Seventeen rounds of substitutions in a minibinder against a DUF559 domain-containing protein

The binder covered a surface formed by the target's N-terminal loop, the helix that follows it, and a neighbouring patch of loop and strand. The target, a DUF559 domain-containing protein from unclassified Ignavibacteriota, displayed aromatic and aliphatic side chains there among several lysines and arginines.

Target sequence: MKFIPYNTELKLRARELRKRLTKAERKIWADFLSSLNIPIKRQKVLDNYIVDFYCSKAKLVIEVDGDSHSTKDGIEYDEHRTAVLESFGLEVIRFTNDEVLFEFNKVQDTIIEKIASKAGIGIEELI

Starting binder, 64 residues: QSLEEILEENPEAYKYLRQDVRLFKKAGLSDKEIYEEIKDGFEDYGDNFSKEDFKLLFEEAMSQ

Predicted starting complex, target first:
Amino acid sequence: MKFIPYNTELKLRARELRKRLTKAERKIWADFLSSLNIPIKRQKVLDNYIVDFYCSKAKLVIEVDGDSHSTKDGIEYDEHRTAVLESFGLEVIRFTNDEVLFEFNKVQDTIIEKIASKAGIGIEELI
Amino acid sequence: QSLEEILEENPEAYKYLRQDVRLFKKAGLSDKEIYEEIKDGFEDYGDNFSKEDFKLLFEEAMSQ
Repeated sequence: MKFIPYNTELKLRARELRKRLTKAERKIWADFLSSLNIPIKRQKVLDNYIVDFYCSKAKLVIEVDGDSHSTKDGIEYDEHRTAVLESFGLEVIRFTNDEVLFEFNKVQDTIIEKIASKAGIGIEELI
Repeated sequence: QSLEEILEENPEAYKYLRQDVRLFKKAGLSDKEIYEEIKDGFEDYGDNFSKEDFKLLFEEAMSQ
């Protein structure tokens, strides 16, 4: 995996964020991502961003967003963030808090299929 | 593989590792806390390290 430069000054904030995950972030981590047979990192610093979850082998960023950015500025920020991450060869997938809390099986299936496809491994190896 | 060779092959990795260690020391983390932070995120510095090579780089960064 290619090295992705990052803003070192965000490492302390990332550490603090790992102590204060939202309810949805705690659920997806504790009940699913932490048990996968592939390394997943929480609150990973990439460039000038802190992403919720990151799988380097799959080149995949997984975001669990609360209320979406409905303002023009929020939409532009999310689009710029995604474009920068994609410029490093990463794919970004996003789920709402409600999807994680109330449609969890669908979230899991989507993530499993994406990781297996992008990392080139069988689903049985992942679970 | 010698420390000098590891440093020459991994200059970007060492640069970021040293910066992180310096940041955490300035923030008042203990050596143990720094080790735990760095150990859990060693992929931040590249995927091509042996664990032994990474340990040498980390010890060098901590000695600074």

All structures and changes in binding described here were computed, and none was measured. Initially, the binder's second helix lay along target residues F3 to L12, while its third helix offered acidic side chains to the target's K11, R15, R18 and K44. Each round was compared with the working design, the best sequence up to that point.

Round 1 introduced Y16V and A27Y, and predicted affinity fell sharply. In the binder's second helix, Y16 had rested against the target's F3, P5 and Y6, and A27 against its L12. The variant could not be placed reliably, so a lost ring and added bulk were both possible causes.

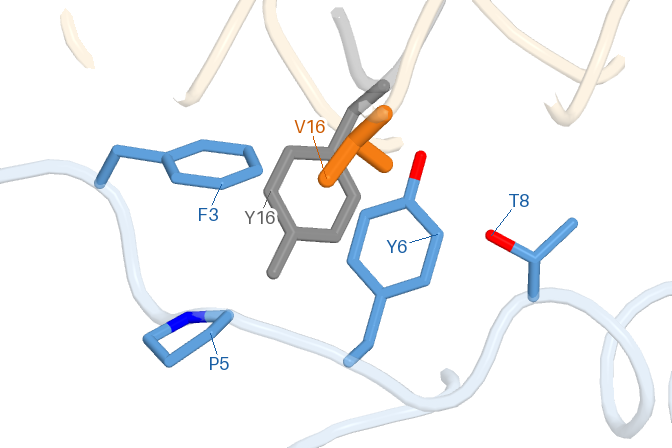
Y16V beside target F3, P5, Y6 and T8, with the old side chain gray, the new one orange and target residues blue. Each close-up shows one of several predicted models, with close polar atoms joined by dashes; the description keeps to bonds found in a majority of the models.

Round 2, with Y16F, Q19N and A27I, scored below the starting design. Phenylalanine kept the tyrosine's packing partners, and isoleucine still met target L12. The shorter N19, however, lost the hydrogen bond to target T8, one possible contributor. The starting sequence remained the working design.

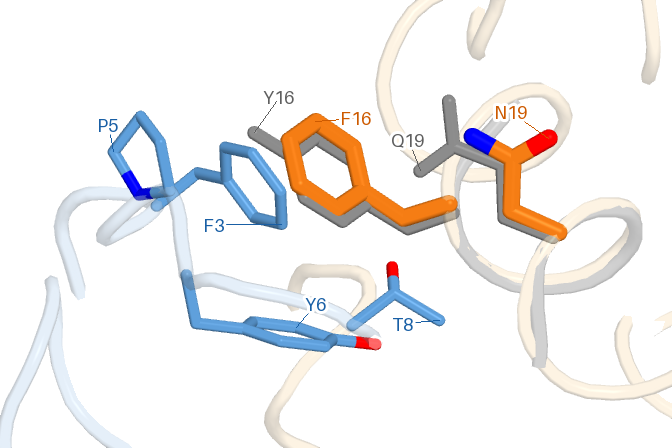
Y16F and Q19N near target F3, P5, Y6 and T8.

R18K, Q19K and L23F raised computed binding in round 3 and were carried forward. Leucine 23 had touched target T8 and L12; phenylalanine also reached E9, plausibly covering more of that helix. Binder position 18 made no lasting contact either way. K19 only grazed T8, but the binder's D20 picked up a hydrogen bond to it, and Y45 gained packing against target F3.

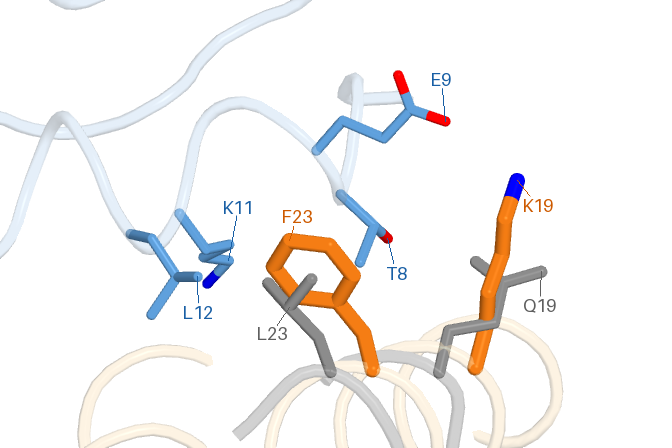
L23F and Q19K near target T8, E9, K11 and L12.

Round 4 combined I38V, G41I, F42Y and F49L for a predicted gain, and all four were kept. Only position 41, in the third helix, approached the target, brushing K44 as glycine and Y6 as isoleucine. Binder D40 gained salt bridges to target K11 and K44. Replacing glycine may have steadied the helix, though no substitution was tested alone.

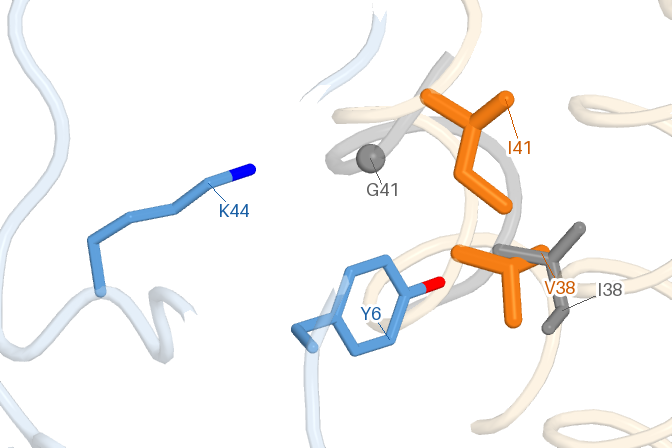
G41I and I38V with target Y6 and K44.

With Y16L and D20E in round 5, computed binding dropped steeply. Leucine retained target F3 and Y6 but missed P5, and binder E12 lost contact with F3. The longer E20 kept its salt bridge to target K11 and hydrogen bond to Y6, but lost the one to T8. Preserving charge and hydrophobicity was apparently not enough.

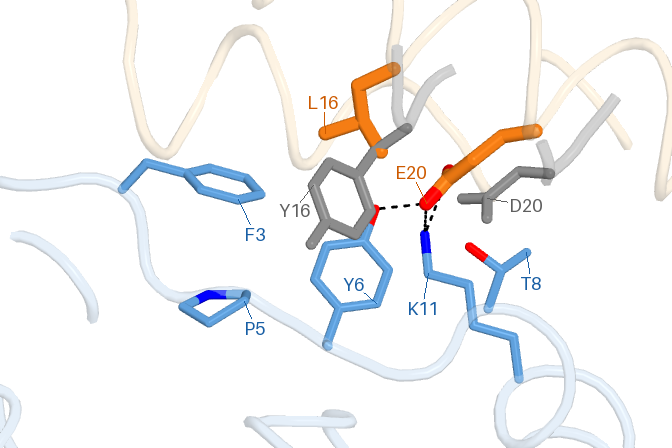
D20E and Y16L among target F3, P5, Y6, T8 and K11.

Round 6 tried E12I, K19R and D44R, at a large predicted loss. No dependable complex emerged. Binder E12 had lain against target F3 and K19 had skimmed T8, while D44 had paired with target K44 and hydrogen-bonded to S56. Putting a positive charge opposite that lysine was a likely source of trouble.

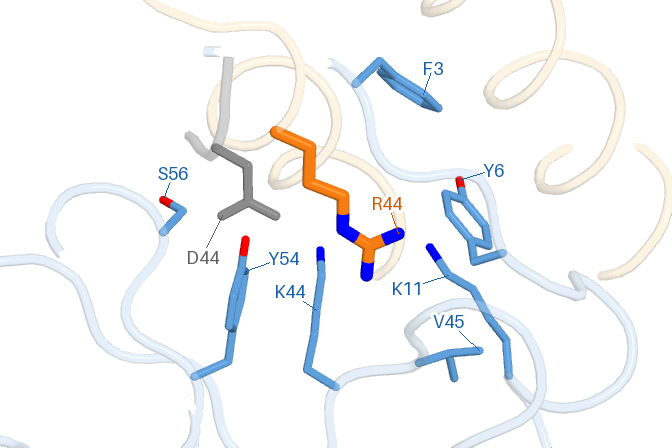
D44R, overlaid on the earlier design's pose, near target K11, K44, Y54 and S56.

Y16I, D20I and F23L scored far below the working design in round 7, with no trustworthy placement. Isoleucine could supply neither D20's hydrogen bonds to target Y6 and T8 nor its salt bridge to K11. The rings covering target P5 and E9 were removed too, so the causes could not be separated.

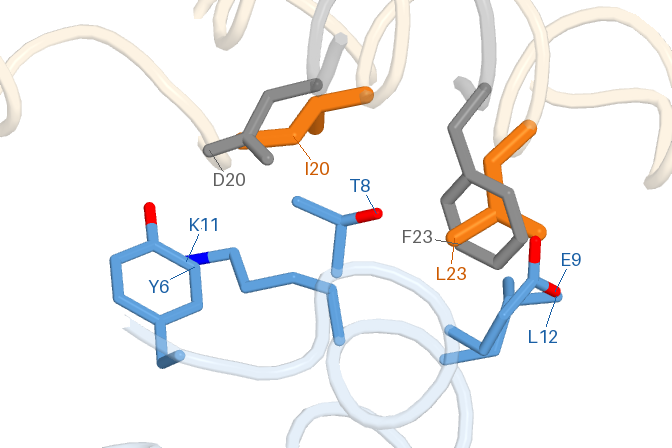
D20I and F23L near target Y6, T8, E9, K11 and L12.

In round 8, Y16I and E33Q greatly reduced predicted binding. Like leucine, isoleucine reached target F3 and Y6 but not P5. In the third helix, neutral glutamine gave up E33's salt bridge to target R15 and hardly met the arginine. Both packing and charge pairing had probably suffered.

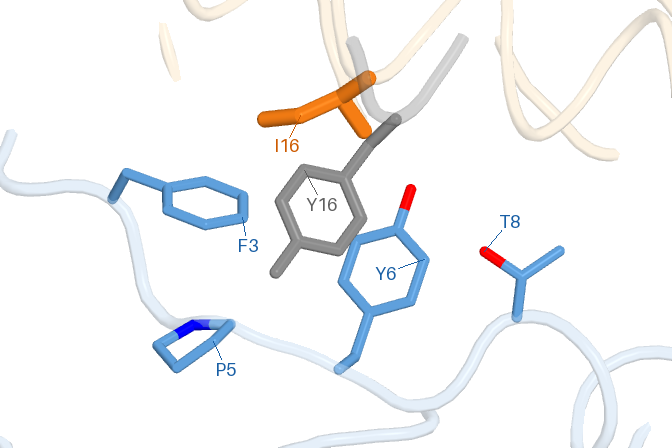
Y16I beside target F3, P5, Y6 and T8.

Round 9 brought G46Y and L56A, and predicted affinity rose. Neither position, one in a loop and one in the fourth helix, held a steady contact before or after. Binder A13 newly touched target F3, but the contacts otherwise left the gain unexplained. Both substitutions entered the working design.

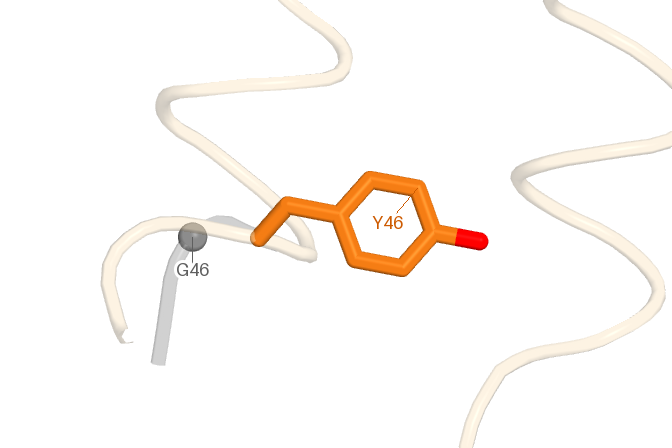
G46Y, with no target residue close enough to be drawn.

E12F, Y16F, K19R and E43L produced a large predicted loss in round 10. The binding arrangement was too uncertain to read. Three substitutions altered residues facing the target's F3 to T8 stretch, and leucine removed the charge with which binder E43 had paired with target K41.

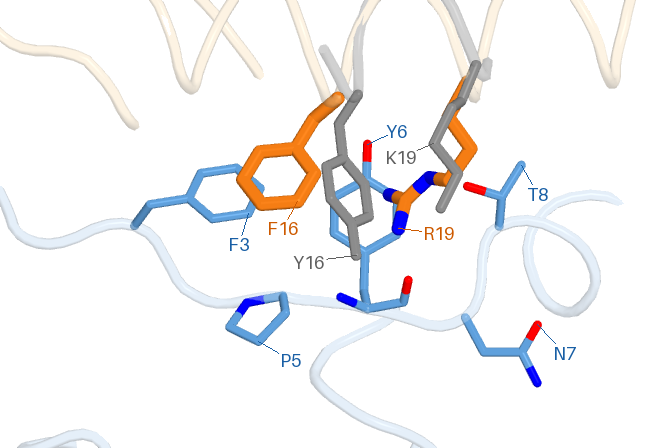
Y16F and K19R, overlaid on the earlier design's pose, near target F3, P5, Y6 and T8.

Computed binding went far down in round 11, which carried Y16I, Y42L, L49V and K51E. Of these positions, only 16 consistently touched the target, and isoleucine again missed P5. Binder E12 again lost target F3, and D20 lost its salt bridge to K11. The recurring pattern suggested that the ring helped seat the whole helix.

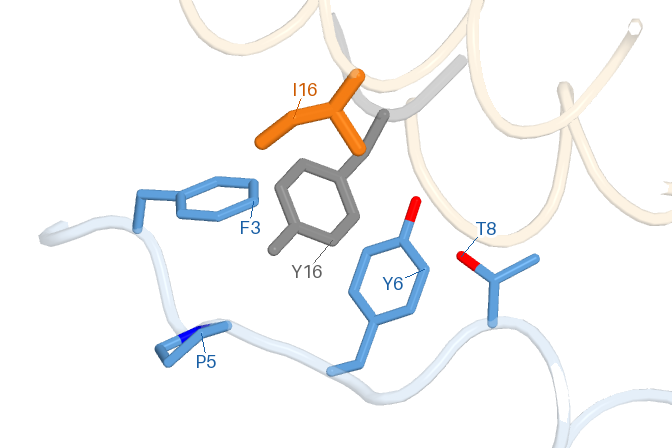
Y16I with target F3, P5, Y6 and T8.

Round 12 paired D44L with Y45V, and predicted affinity fell markedly. Leucine packed against target Y54 and S56 but surrendered the salt bridge to K44 and the hydrogen bond to S56. Binder Y45 had contacted target M1 and F3 and hydrogen-bonded to the backbone of I4; valine kept only F3. Hydrophobic contact seemed a poor replacement for these polar links.

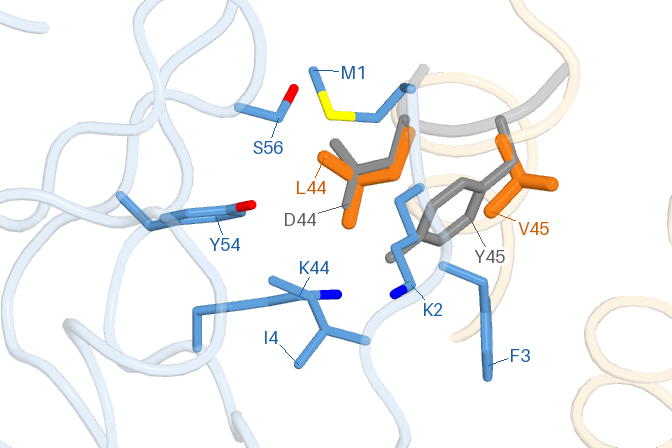
D44L and Y45V near target M1, F3, I4, K44, Y54 and S56.

For F24V and E37A in round 13, predicted binding was much reduced and no convincing complex formed. Binder F24 had covered target K11 and L12, while E37 had formed salt bridges with R15 and R18. The smaller replacements presumably left both parts of that helix poorly matched.

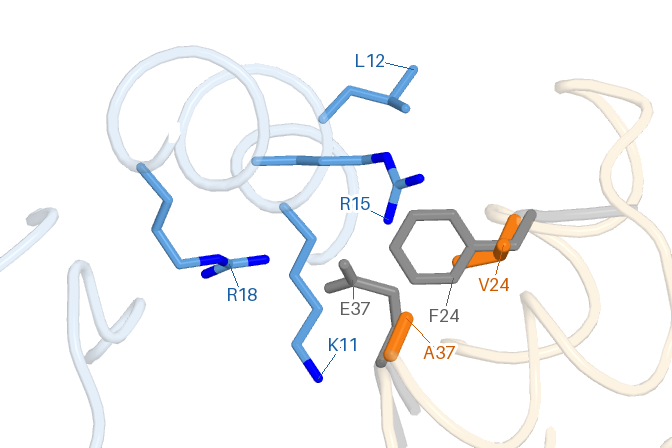
E37A and F24V, overlaid on the earlier design's pose, near target K11, L12, R15 and R18.

L7K and K39Y improved predicted binding in round 14 and were retained. These positions, in the binder's first and third helices, had no persistent target contacts in either form, so the interface offered no direct explanation.

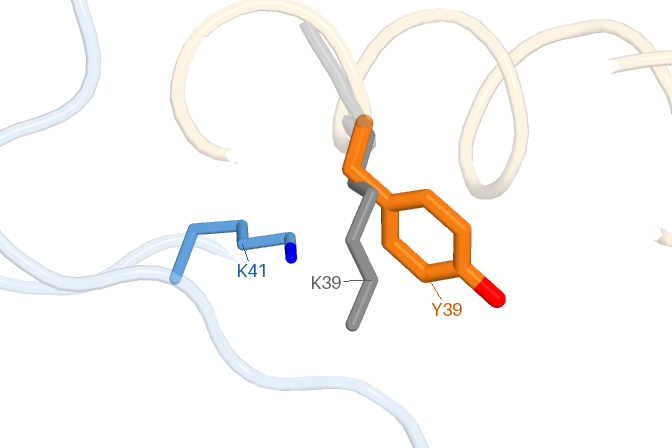
K39Y near target K41.

Round 15, with F23Y, F24I, E43Y and Y45K, scored far lower. Its placement was unreliable. The substitutions altered both rings around target L12, removed the acid facing K41, and replaced the tyrosine bound to the I4 backbone with a positive charge. Any of these might have mattered.

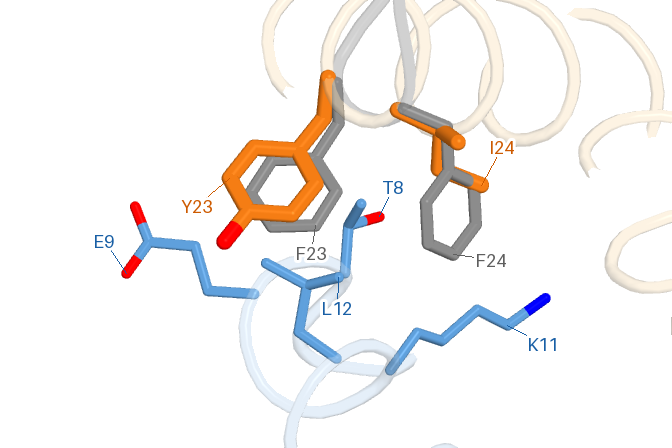
F23Y and F24I, overlaid on the earlier design's pose, near target T8, E9, K11 and L12.

L29I, E33H and I41G gave a steep predicted loss in round 16. Binder loop residue 29 shifted from target R15 to L12, and histidine, like glutamine earlier, failed to keep the salt bridge to R15. With glycine restored at 41, binder D40 also lost its bridge to target K11, mirroring round 4.

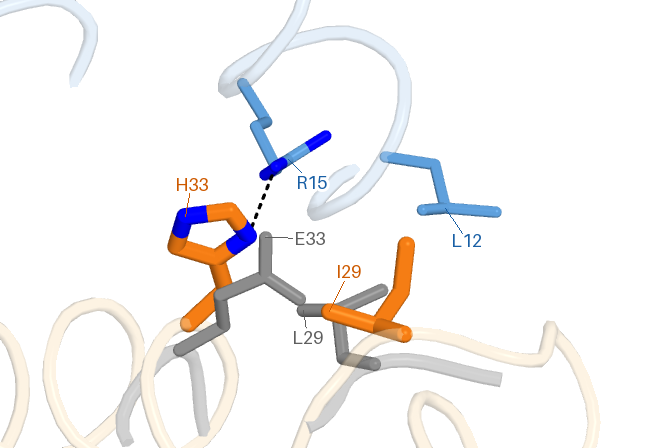
L29I and E33H beside target L12 and R15.

Round 17 tested A27E and I41H, and computed binding fell heavily. Histidine made more contact than isoleucine, packing against target Y6 and K44 and hydrogen-bonding to K11, but binder D40 lost its bridge to K11. Glutamate 27 still touched target L12, placing a charge against a hydrophobic side chain. The added contacts apparently did not offset these costs.

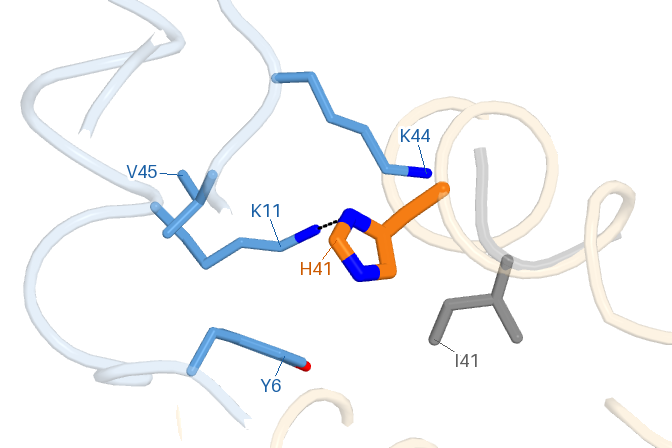
I41H near target Y6, K11 and K44, with the old binder overlaid on the new pose.

The best design was that of round 14, carrying L7K, R18K, Q19K, L23F, I38V, K39Y, G41I, F42Y, G46Y, F49L and L56A. Its predicted binding was far above that of the start, and its interface was modelled with confidence.

Final binder: QSLEEIKEENPEAYKYLKKDVRFFKKAGLSDKEIYEEVYDIYEDYYDNLSKEDFKALFEEAMSQ

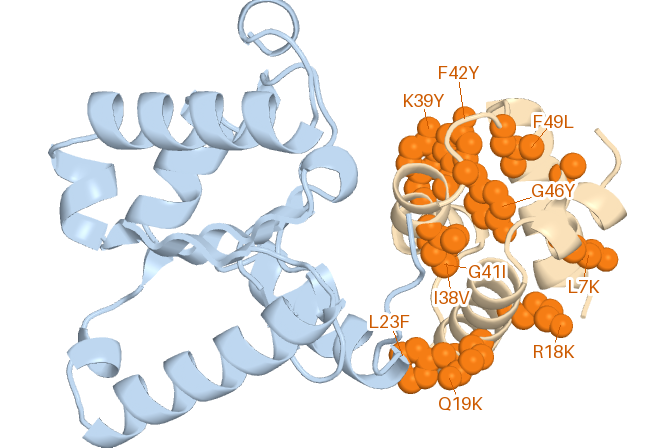
The final complex, with the target pale blue, the binder pale orange and side chains differing from the start as orange spheres.

The predictions favored aromatic binder residues along the target's N-terminal loop and helix: Y16 over F3, P5 and Y6, F23 and F24 around L12, and Y45 against M1, F3 and the I4 backbone. They also favored binder acids facing the basic residues: D20 at K11, with hydrogen bonds to Y6 and T8, E33 and E37 at the R15 and R18 patch, D40 at K11 and K44, E43 at K41, D44 at K44, and D47 at K57. Small alanine at binder position 27 and isoleucine at 41 suited this arrangement.

Because substitutions always came in groups, these preferences remained inferences. The predictions argued against aliphatic replacements for the rings, neutralizing or reversing the acids, and larger side chains at position 27, while leaving room for gains at positions outside the direct interface.